# Side-chain recognition between a minibinder and a CAP domain-containing protein

The target is a CAP domain-containing protein.

Target sequence: MPSASSRATSRAVPAPPPASSGGPGRAGGPRTTSGTRTSDRTGSGQVNAEAERWSLQLLNEERAKVGLPPVAQKEDLSRFARRWAEVMRRTSFHHSGSERDHLVRHRRTGTSENIVWWSDAGLSAEQAARTLQEMWRKSPGHYRNQTTREWTEVGVGLYHDSSGWWGVHVFSNG

Starting binder sequence: MEELFKKIAEIAEKELKKYKESGDYSELALMDEMFLDQTLMAYENGDYKQFLKMFENYQESKAKR

Backbone model:
């Protein structure tokens, strides 16, 4: 039986998802989470908007496979997720705990969080998003977070530097 | 050295199976599972520095309980 795992990345690659639109009324056009710009970083690495777009697409593909509606990316959740990915890079691999409690506001009643890190800094944005998503998908508890019907919103943060790729999904209802 | 790494990988695989089957989805259990999964992925890739680091992280997390 041929091994399919080593060849999954050599098949035709879907086009990257379109960049998300920014808020209305910005004169320079839509720019919400351009993760490749150095002005968005607080250290030597940076968030990666292309990887974040892939990550959101892959998450919603998994939800579709199990008959769930897509979750909507929310900017306040993504701003936190990006910050937390960078915090983990600078400190340690750990969940945000009470640091995300302030996100429970308006109609939200709770959150859940998936975190991941992979040390291969040489992965492209698409490769990184696929690798990180597969690590979550094959874990029943992480996949449960991604496929919980009650979650309607997500924040996505993928941070990249020489230490590898750091990923965060923060889910909420609202 | 290869025999020791193989033994560590076998331990990680057994522990990972326990977490996947446990039904414990607390963030502590999810973190432990992620450390174990990263241990095994690093082993399969031949990245033994990452392999040992991830397994050490798992052991440290578990010892906090």
């Amino acid at each position: 039986m041929p091994s399919a795992s080593s060849r999954a990345t050599s098949r035709a690659v879907p086009a990257p998802p379109p960049a998300s639109s920014g808020g209305p009324g910005r004169a320079g056009g839509p720019r919400t989470t351009s993760g490749t710009r150095t002005s968005d970083r607080t250290g030597s690495g940076q968030v990666n908007a292309e990887a974040e777009r892939w990550s959101l697409q892959l998450l919603n593909e998994e939800r579709a496979k199990v008959g769930l509606p897509p979750v909507a990316q929310k900017e306040d959740l993504s701003r936190f997720a990006r910050r937390w990915a960078e915090v983990m890079r600078r400190t340690s691999f750990h969940h945000s705990g009470s640091e995300r409690d302030h996100l429970v506001r308006h109609r939200r009643t709770g959150t859940s969080e998936n975190i991941v890190w992979w040390s291969d800094a040489g992965l492209s944005a698409e490769q990184a998003a696929r690798t990180l998503q597969e690590m979550w998908r094959k874990s029943p508890g992480h996949y449960r977070n991604q496929t919980t019907r009650e979650w309607t919103e997500v924040g996505v943060g993928l941070y990249h530097d020489s230490s590898g790729w750091w990923g965060v999904h923060v889910f909420s209802n609202g | 050295m290869e025999e020791l790494f193989k033994k560590i990988a076998e331990i990680a695989e057994k522990e990972l199976k326990k977490y996947k089957e446990s039904g414990d989805y607390s963030e502590l259990a999810l973190m432990d599972e992620m450390f174990l999964d990263q241990t095994l992925m690093a082993y399969e890739n031949g990245d033994y520095k990452q392999f040992l680091k991830m397994f050490e992280n798992y052991q440290e997390s578990k010892a906090k309980r």

All structures and changes in binding described here come from computation, not from measurement.

## The first half of helix 2

The first mutant has alanine in place of the binder's Leu30, asparagine in place of Glu33 and serine in place of Asp47. Its predicted interface is far worse than that of the parent sequence, the best design so far. In the parent, Leu30 lies against the target's Gly141 and His142, Glu33 hydrogen-bonds to the target's Ser139, and Asp47, in a loop, only grazes the target. The mutant cannot be placed reliably, and no single mutation can be blamed.

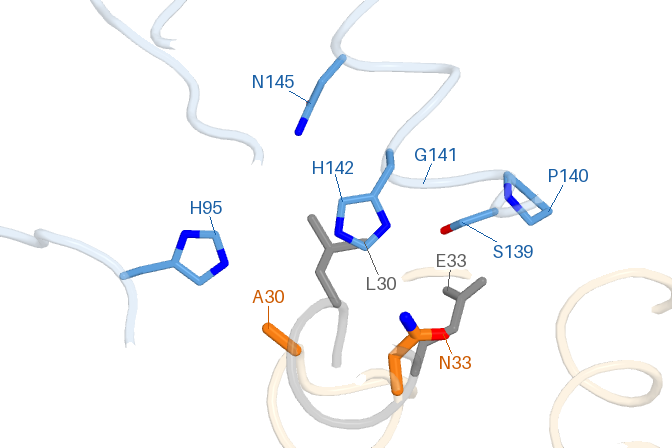
Alanine in place of Leu30 and asparagine in place of Glu33, overlaid on the parent's pose, with old side chains gray, new ones orange and target residues, including Ser139, Gly141 and His142, blue. Throughout, dashed lines are the polar contacts of just the one model drawn; the text goes by what most predictions agree on, which may be fewer bonds.

With aspartate in place of Glu27, the computed outcome is a large loss. Both acids touch the target's His95, but only glutamate forms a salt bridge with its Arg100. Aspartate keeps the charge yet, being one methylene shorter, apparently lacks the reach.

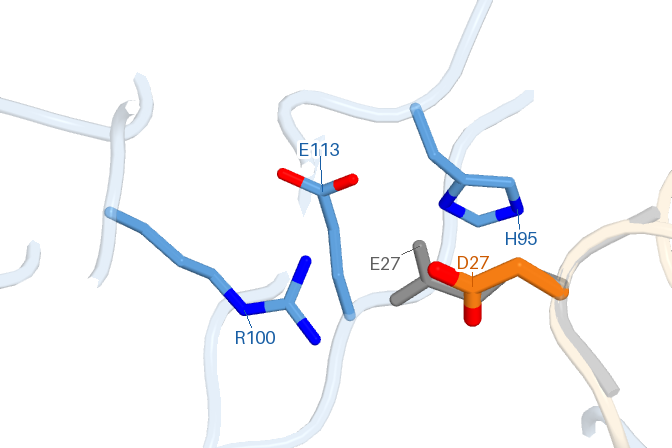
Aspartate in place of Glu27, with the target's His95, Arg100 and Glu113.

## Along the length of helix 2

Methionine in place of Gln38 brings a predicted gain in complex formation. Glutamine hydrogen-bonds to the backbone of the target's Trp117 and rests on its Trp118 and Met135. Methionine gives up that bond and settles against the target's Phe93, Trp117 and Met135, while the binder's Met31 loses touch with the target's His95. A flexible nonpolar chain probably suits this hydrophobic patch better than an amide, which is costly to strip of water. Met38 joins the parent sequence.

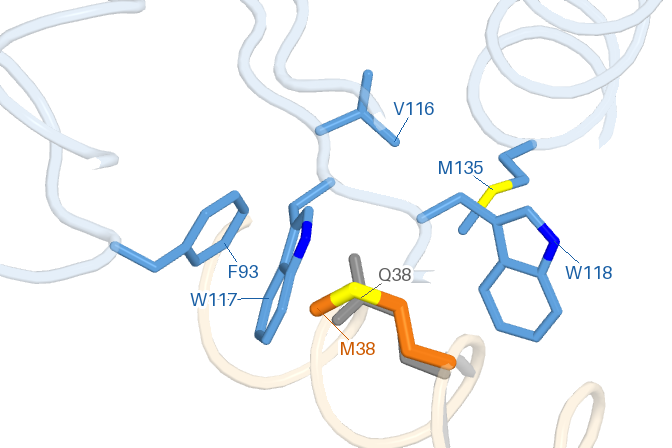
Methionine in place of Gln38, with the target's Phe93, Trp117, Trp118 and Met135.

The mutant with glutamine in place of Glu27 is expected to bind far less well than the parent, and it has no dependable pose. Glutamine has glutamate's length but no charge to pair with the target's Arg100. Together with the aspartate result, this suggests that both properties matter.

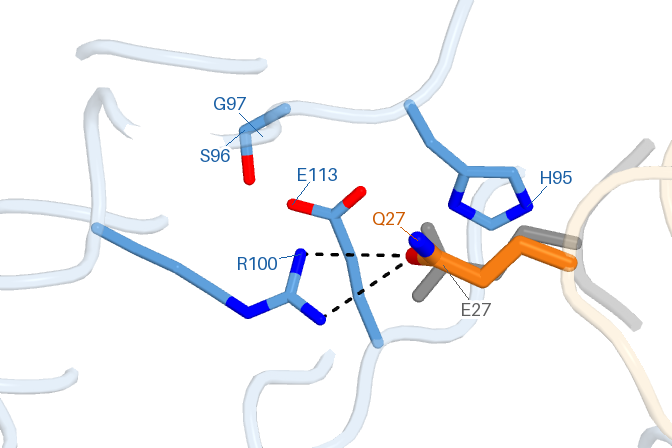
Glutamine in place of Glu27, with the target's His95, Arg100 and Glu113.

With tryptophan in place of Met41, the modelled interface is much poorer. Methionine fits against the target's Trp118 and Met135, whereas the mutant's position is uncertain. A broad, rigid indole may not fit where a slender chain can bend.

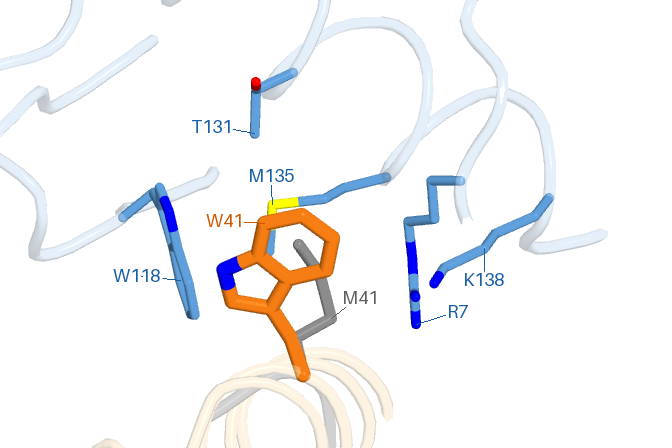
Tryptophan in place of Met41, overlaid on the parent's pose near the target's Trp118, Thr131 and Met135.

For valine in place of Leu30, proline in place of Glu44 and asparagine in place of Asp47, the predicted result is a large loss of engagement. No trustworthy complex emerges. Valine may fall short of the target's Gly141 and His142, and although Glu44 has no lasting target contact, proline there could disturb helix 2. These effects cannot be separated.

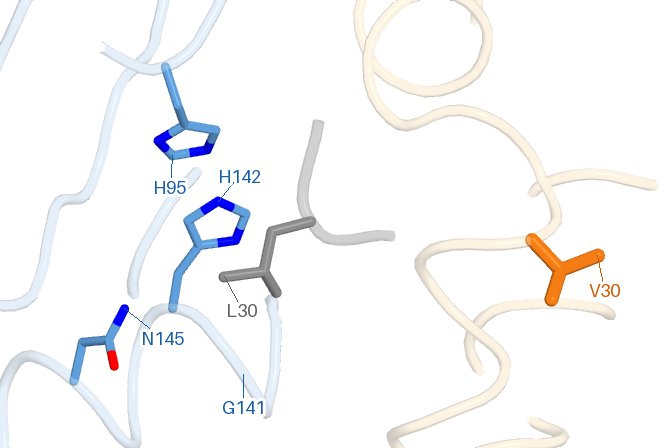
Valine in place of Leu30, overlaid on the parent's pose near the target's Gly141 and His142.

## Helix 1, behind the interface

Valine in place of Phe5 yields a computed gain in binding. Neither side chain makes steady contact with the target, but the pose shifts. The binder's Met34 now reaches the target's Trp136 and its Ser61 hydrogen-bonds to the backbone of the target's Ala12, while its Gln50 stops packing against the target's Ser119. The effect seems indirect, perhaps arising from how the binder's helices sit together. Val5 is carried forward.

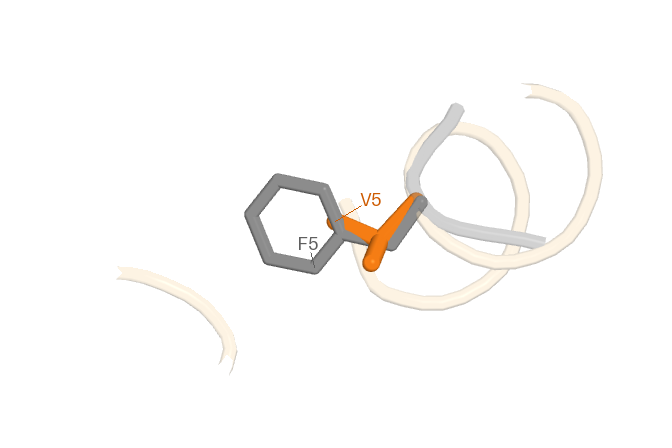
Valine in place of Phe5, with the old binder overlaid on the new pose and no target residue near enough to draw.

## The borders of the hydrophobic patch

The mutant with histidine in place of Ala42 falls far below the parent in predicted binding. Alanine, late in helix 2, just brushes the target's Trp118. The larger, polar ring may be hard to accommodate, but there is no reliable pose to show why.

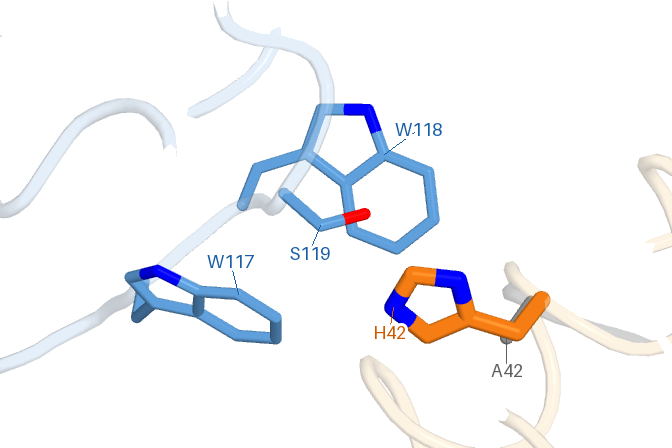
Histidine in place of Ala42, overlaid on the parent's pose near the target's Trp117, Trp118 and Ser119.

With phenylalanine in place of Glu33, the interface is expected to be far worse. Glutamate accepts a hydrogen bond from the target's Ser139, a role that a phenyl ring cannot fill. This may be why the mutant finds no convincing placement.

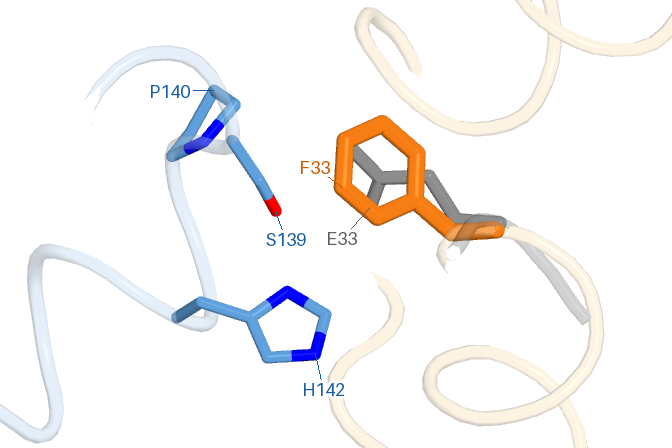
Phenylalanine in place of Glu33, overlaid on the parent's pose near the target's Ser139, Pro140 and His142.

For glutamine in place of Leu30, leucine in place of Asp37 and glutamine in place of Asn45, the modelled outcome is an improvement. Gln30 keeps leucine's packing against the target's Gly141 and His142 and adds hydrogen bonds to its His95 and His142. Leu37 trades a salt bridge with the target's Lys138 for packing against that lysine and the neighbouring Ser139. Gln45 rests on the target's Trp118, which the shorter asparagine hardly reaches.

The pose also shifts. The binder's Met31 regains the target's His95, and its Glu33 meets the target's Pro140 and bonds to the backbone of Gly141. The binder's Lys20 and Ser61 lose their bonds to the target backbone. An amide plausibly suits the histidines, but the credit belongs to the three mutations together, and all enter the parent sequence.

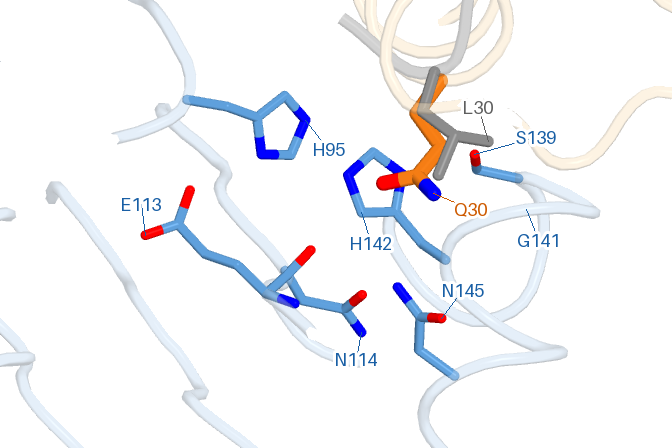
Glutamine in place of Leu30, with the target's His95, Gly141 and His142.

Valine in place of Met31, tyrosine in place of Phe35 and histidine in place of Ala42 together bring a predicted loss in complex formation. Met31 spans the target's Phe93, His94 and His95, whereas valine reaches only Phe93. Tyr35 stays on that same ring, and His42 leans on the target's Trp118, which the binder's Gln45 leaves. The binder's Met38 exchanges the target's Phe93 for Met135, and its Gln50 loses a hydrogen bond to the target's Ser119. Valine's short reach is only one possible cause.

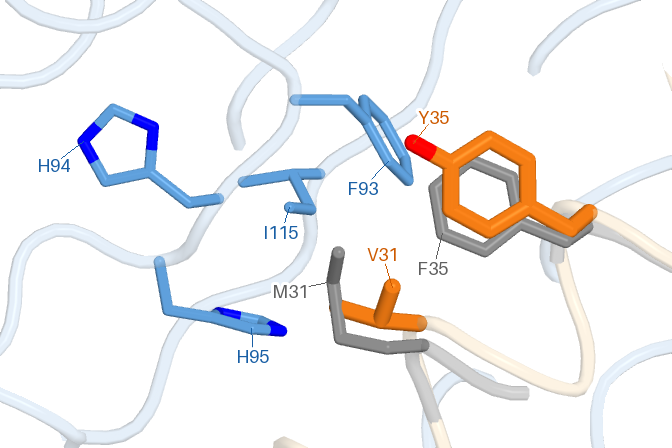
Valine in place of Met31 and tyrosine in place of Phe35, with the target's Phe93, His94 and His95.

The mutant with asparagine in place of Glu33 underperforms the parent in computed binding. Glutamate bonds to the target's Ser139 and Gly141 backbone and lies against its Pro140, but asparagine merely skims these residues. The pose shifts, and the binder's Gln30 loses its bond to the target's His95. Polarity alone seems insufficient without glutamate's length or charge.

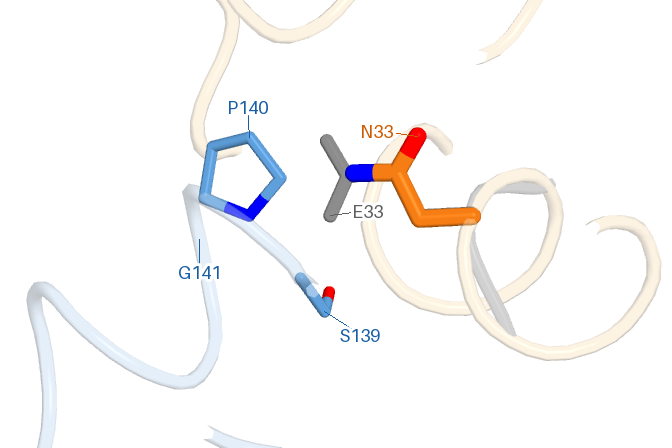
Asparagine in place of Glu33, with the old binder overlaid on the new pose near the target's Ser139, Pro140 and Gly141.

With histidine in place of Ala42, now alone in the current parent, the predicted interface is worse. Unlike alanine, histidine presses against the target's Trp117, Trp118 and Ser119 and hydrogen-bonds to the serine. However, the binder moves: Gln30 bonds to the target's Asn145 instead of His95, Met31 also leaves that histidine, and Glu33 leaves the target's Pro140. New contacts at one end of helix 2 appear to cost more valuable ones at the other.

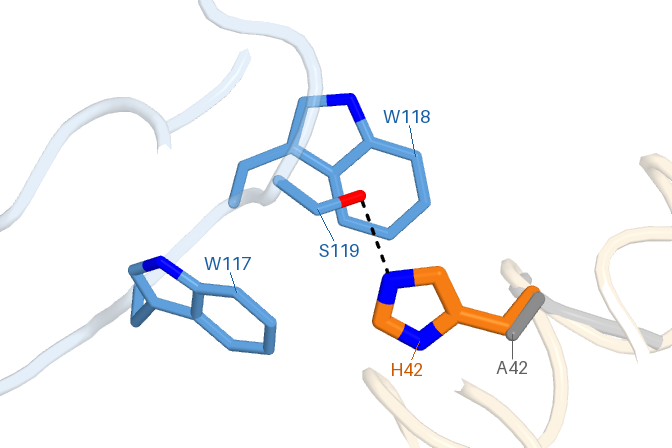
Histidine in place of Ala42, with the old binder overlaid on the new pose near the target's Trp117, Trp118 and Ser119.

## Around the target's Phe93

For tyrosine in place of Phe35, the expected outcome is essentially no change, and the parent keeps phenylalanine. Either ring lies against the target's Phe93, and the hydroxyl adds no contact. The earlier triple mutant containing Tyr35 therefore probably owes its loss to His42, Val31 or both.

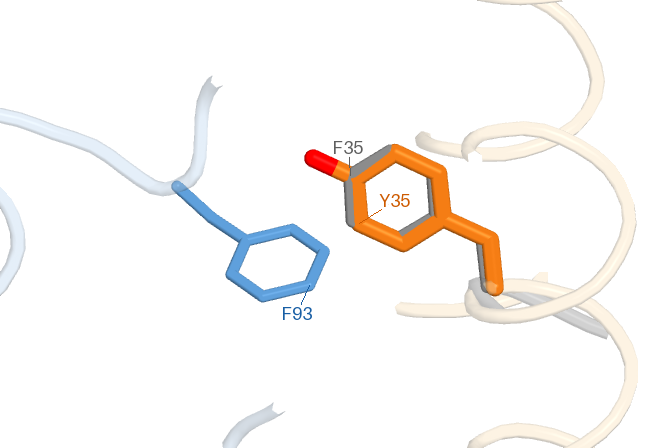
Tyrosine in place of Phe35, with the target's Phe93.

Isoleucine in place of Met34 causes a large computed loss in complex formation. Methionine nestles among the target's Phe93, Val116, Met135, Trp136 and His142. Isoleucine keeps all but Trp136. The binder's Gln30 also loses its bond to the target's His95, although its Gln50 gains contact with the target's Trp118. The pocket seems to call for a long, unbranched chain as well as hydrophobicity.

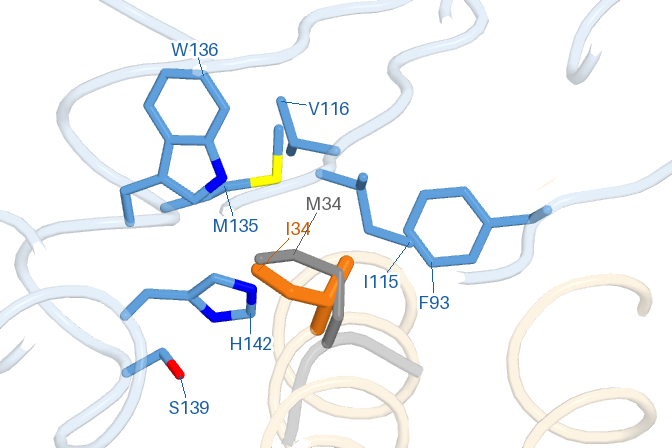
Isoleucine in place of Met34, with the target's Phe93, Val116, Met135, Trp136 and His142.

## Beside the target's His95 and Arg100

The mutant with leucine in place of Glu27 trails the parent by a wide margin in predicted binding. Leucine still touches the target's His95, but the salt bridge is gone, the pose shifts and the binder's Gln30 no longer bonds to that histidine. Removing a negative charge from beside the target's Glu113 apparently does not compensate.

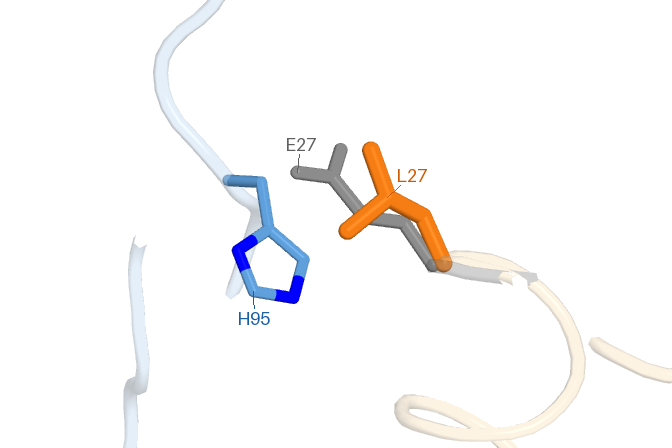
Leucine in place of Glu27, with the old binder overlaid on the new pose near the target's His95.

With tryptophan in place of Glu27, the modelled interface is far worse. In a shifted pose, the indole lies against the target's Ala8 and Ser10 instead of its His95 and Arg100. The binder's Gln30, Met31 and Gln50 also lose interactions with the target's His95, His94 and Ser119, respectively. Bulk seems no substitute for the charge pair.

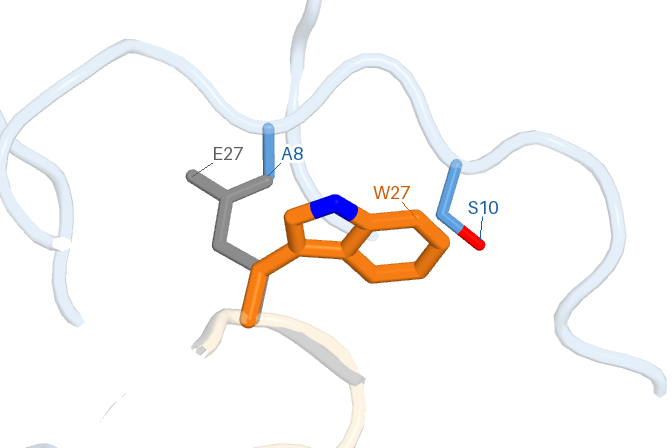
Tryptophan in place of Glu27, with the old binder overlaid on the new pose near the target's Ala8 and Ser10.

## The interface as a whole

The best design carries Val5, Gln30, Leu37, Met38 and Gln45. It is predicted to bind far better than the starting sequence, and its interface is modelled with confidence.

Final binder sequence: MEELVKKIAEIAEKELKKYKESGDYSELAQMDEMFLLMTLMAYEQGDYKQFLKMFENYQESKAKR

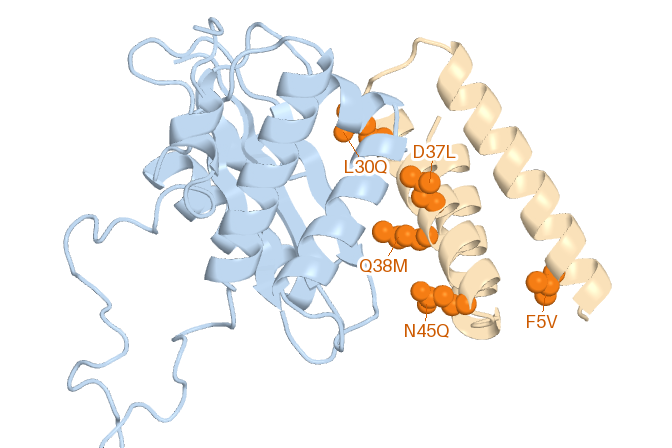
The final complex, with the target pale blue, the binder pale orange and side chains that differ from the start as orange spheres.

The predictions favor a binder whose second helix lays flexible nonpolar side chains across the target's Phe93, Trp117, Trp118 and Met135. Methionine is preferred to isoleucine at binder position 34, to glutamine at 38 and to tryptophan at 41, while position 35 accepts phenylalanine or tyrosine. Met31 extends this surface, though its contribution is never isolated.

Beside that patch, they favor polar side chains with enough reach: Glu27 for the target's Arg100, and Glu33 for its Ser139 and Gly141 backbone. The binder's Gln30, Leu37 and Gln45 are favored as a set, and Val5 appears to help from outside the interface. They argue against shortening or neutralizing Glu27, replacing Glu33 with a short amide or an aromatic ring, and putting a bulky ring at position 41 or 42, even one that makes new contacts of its own.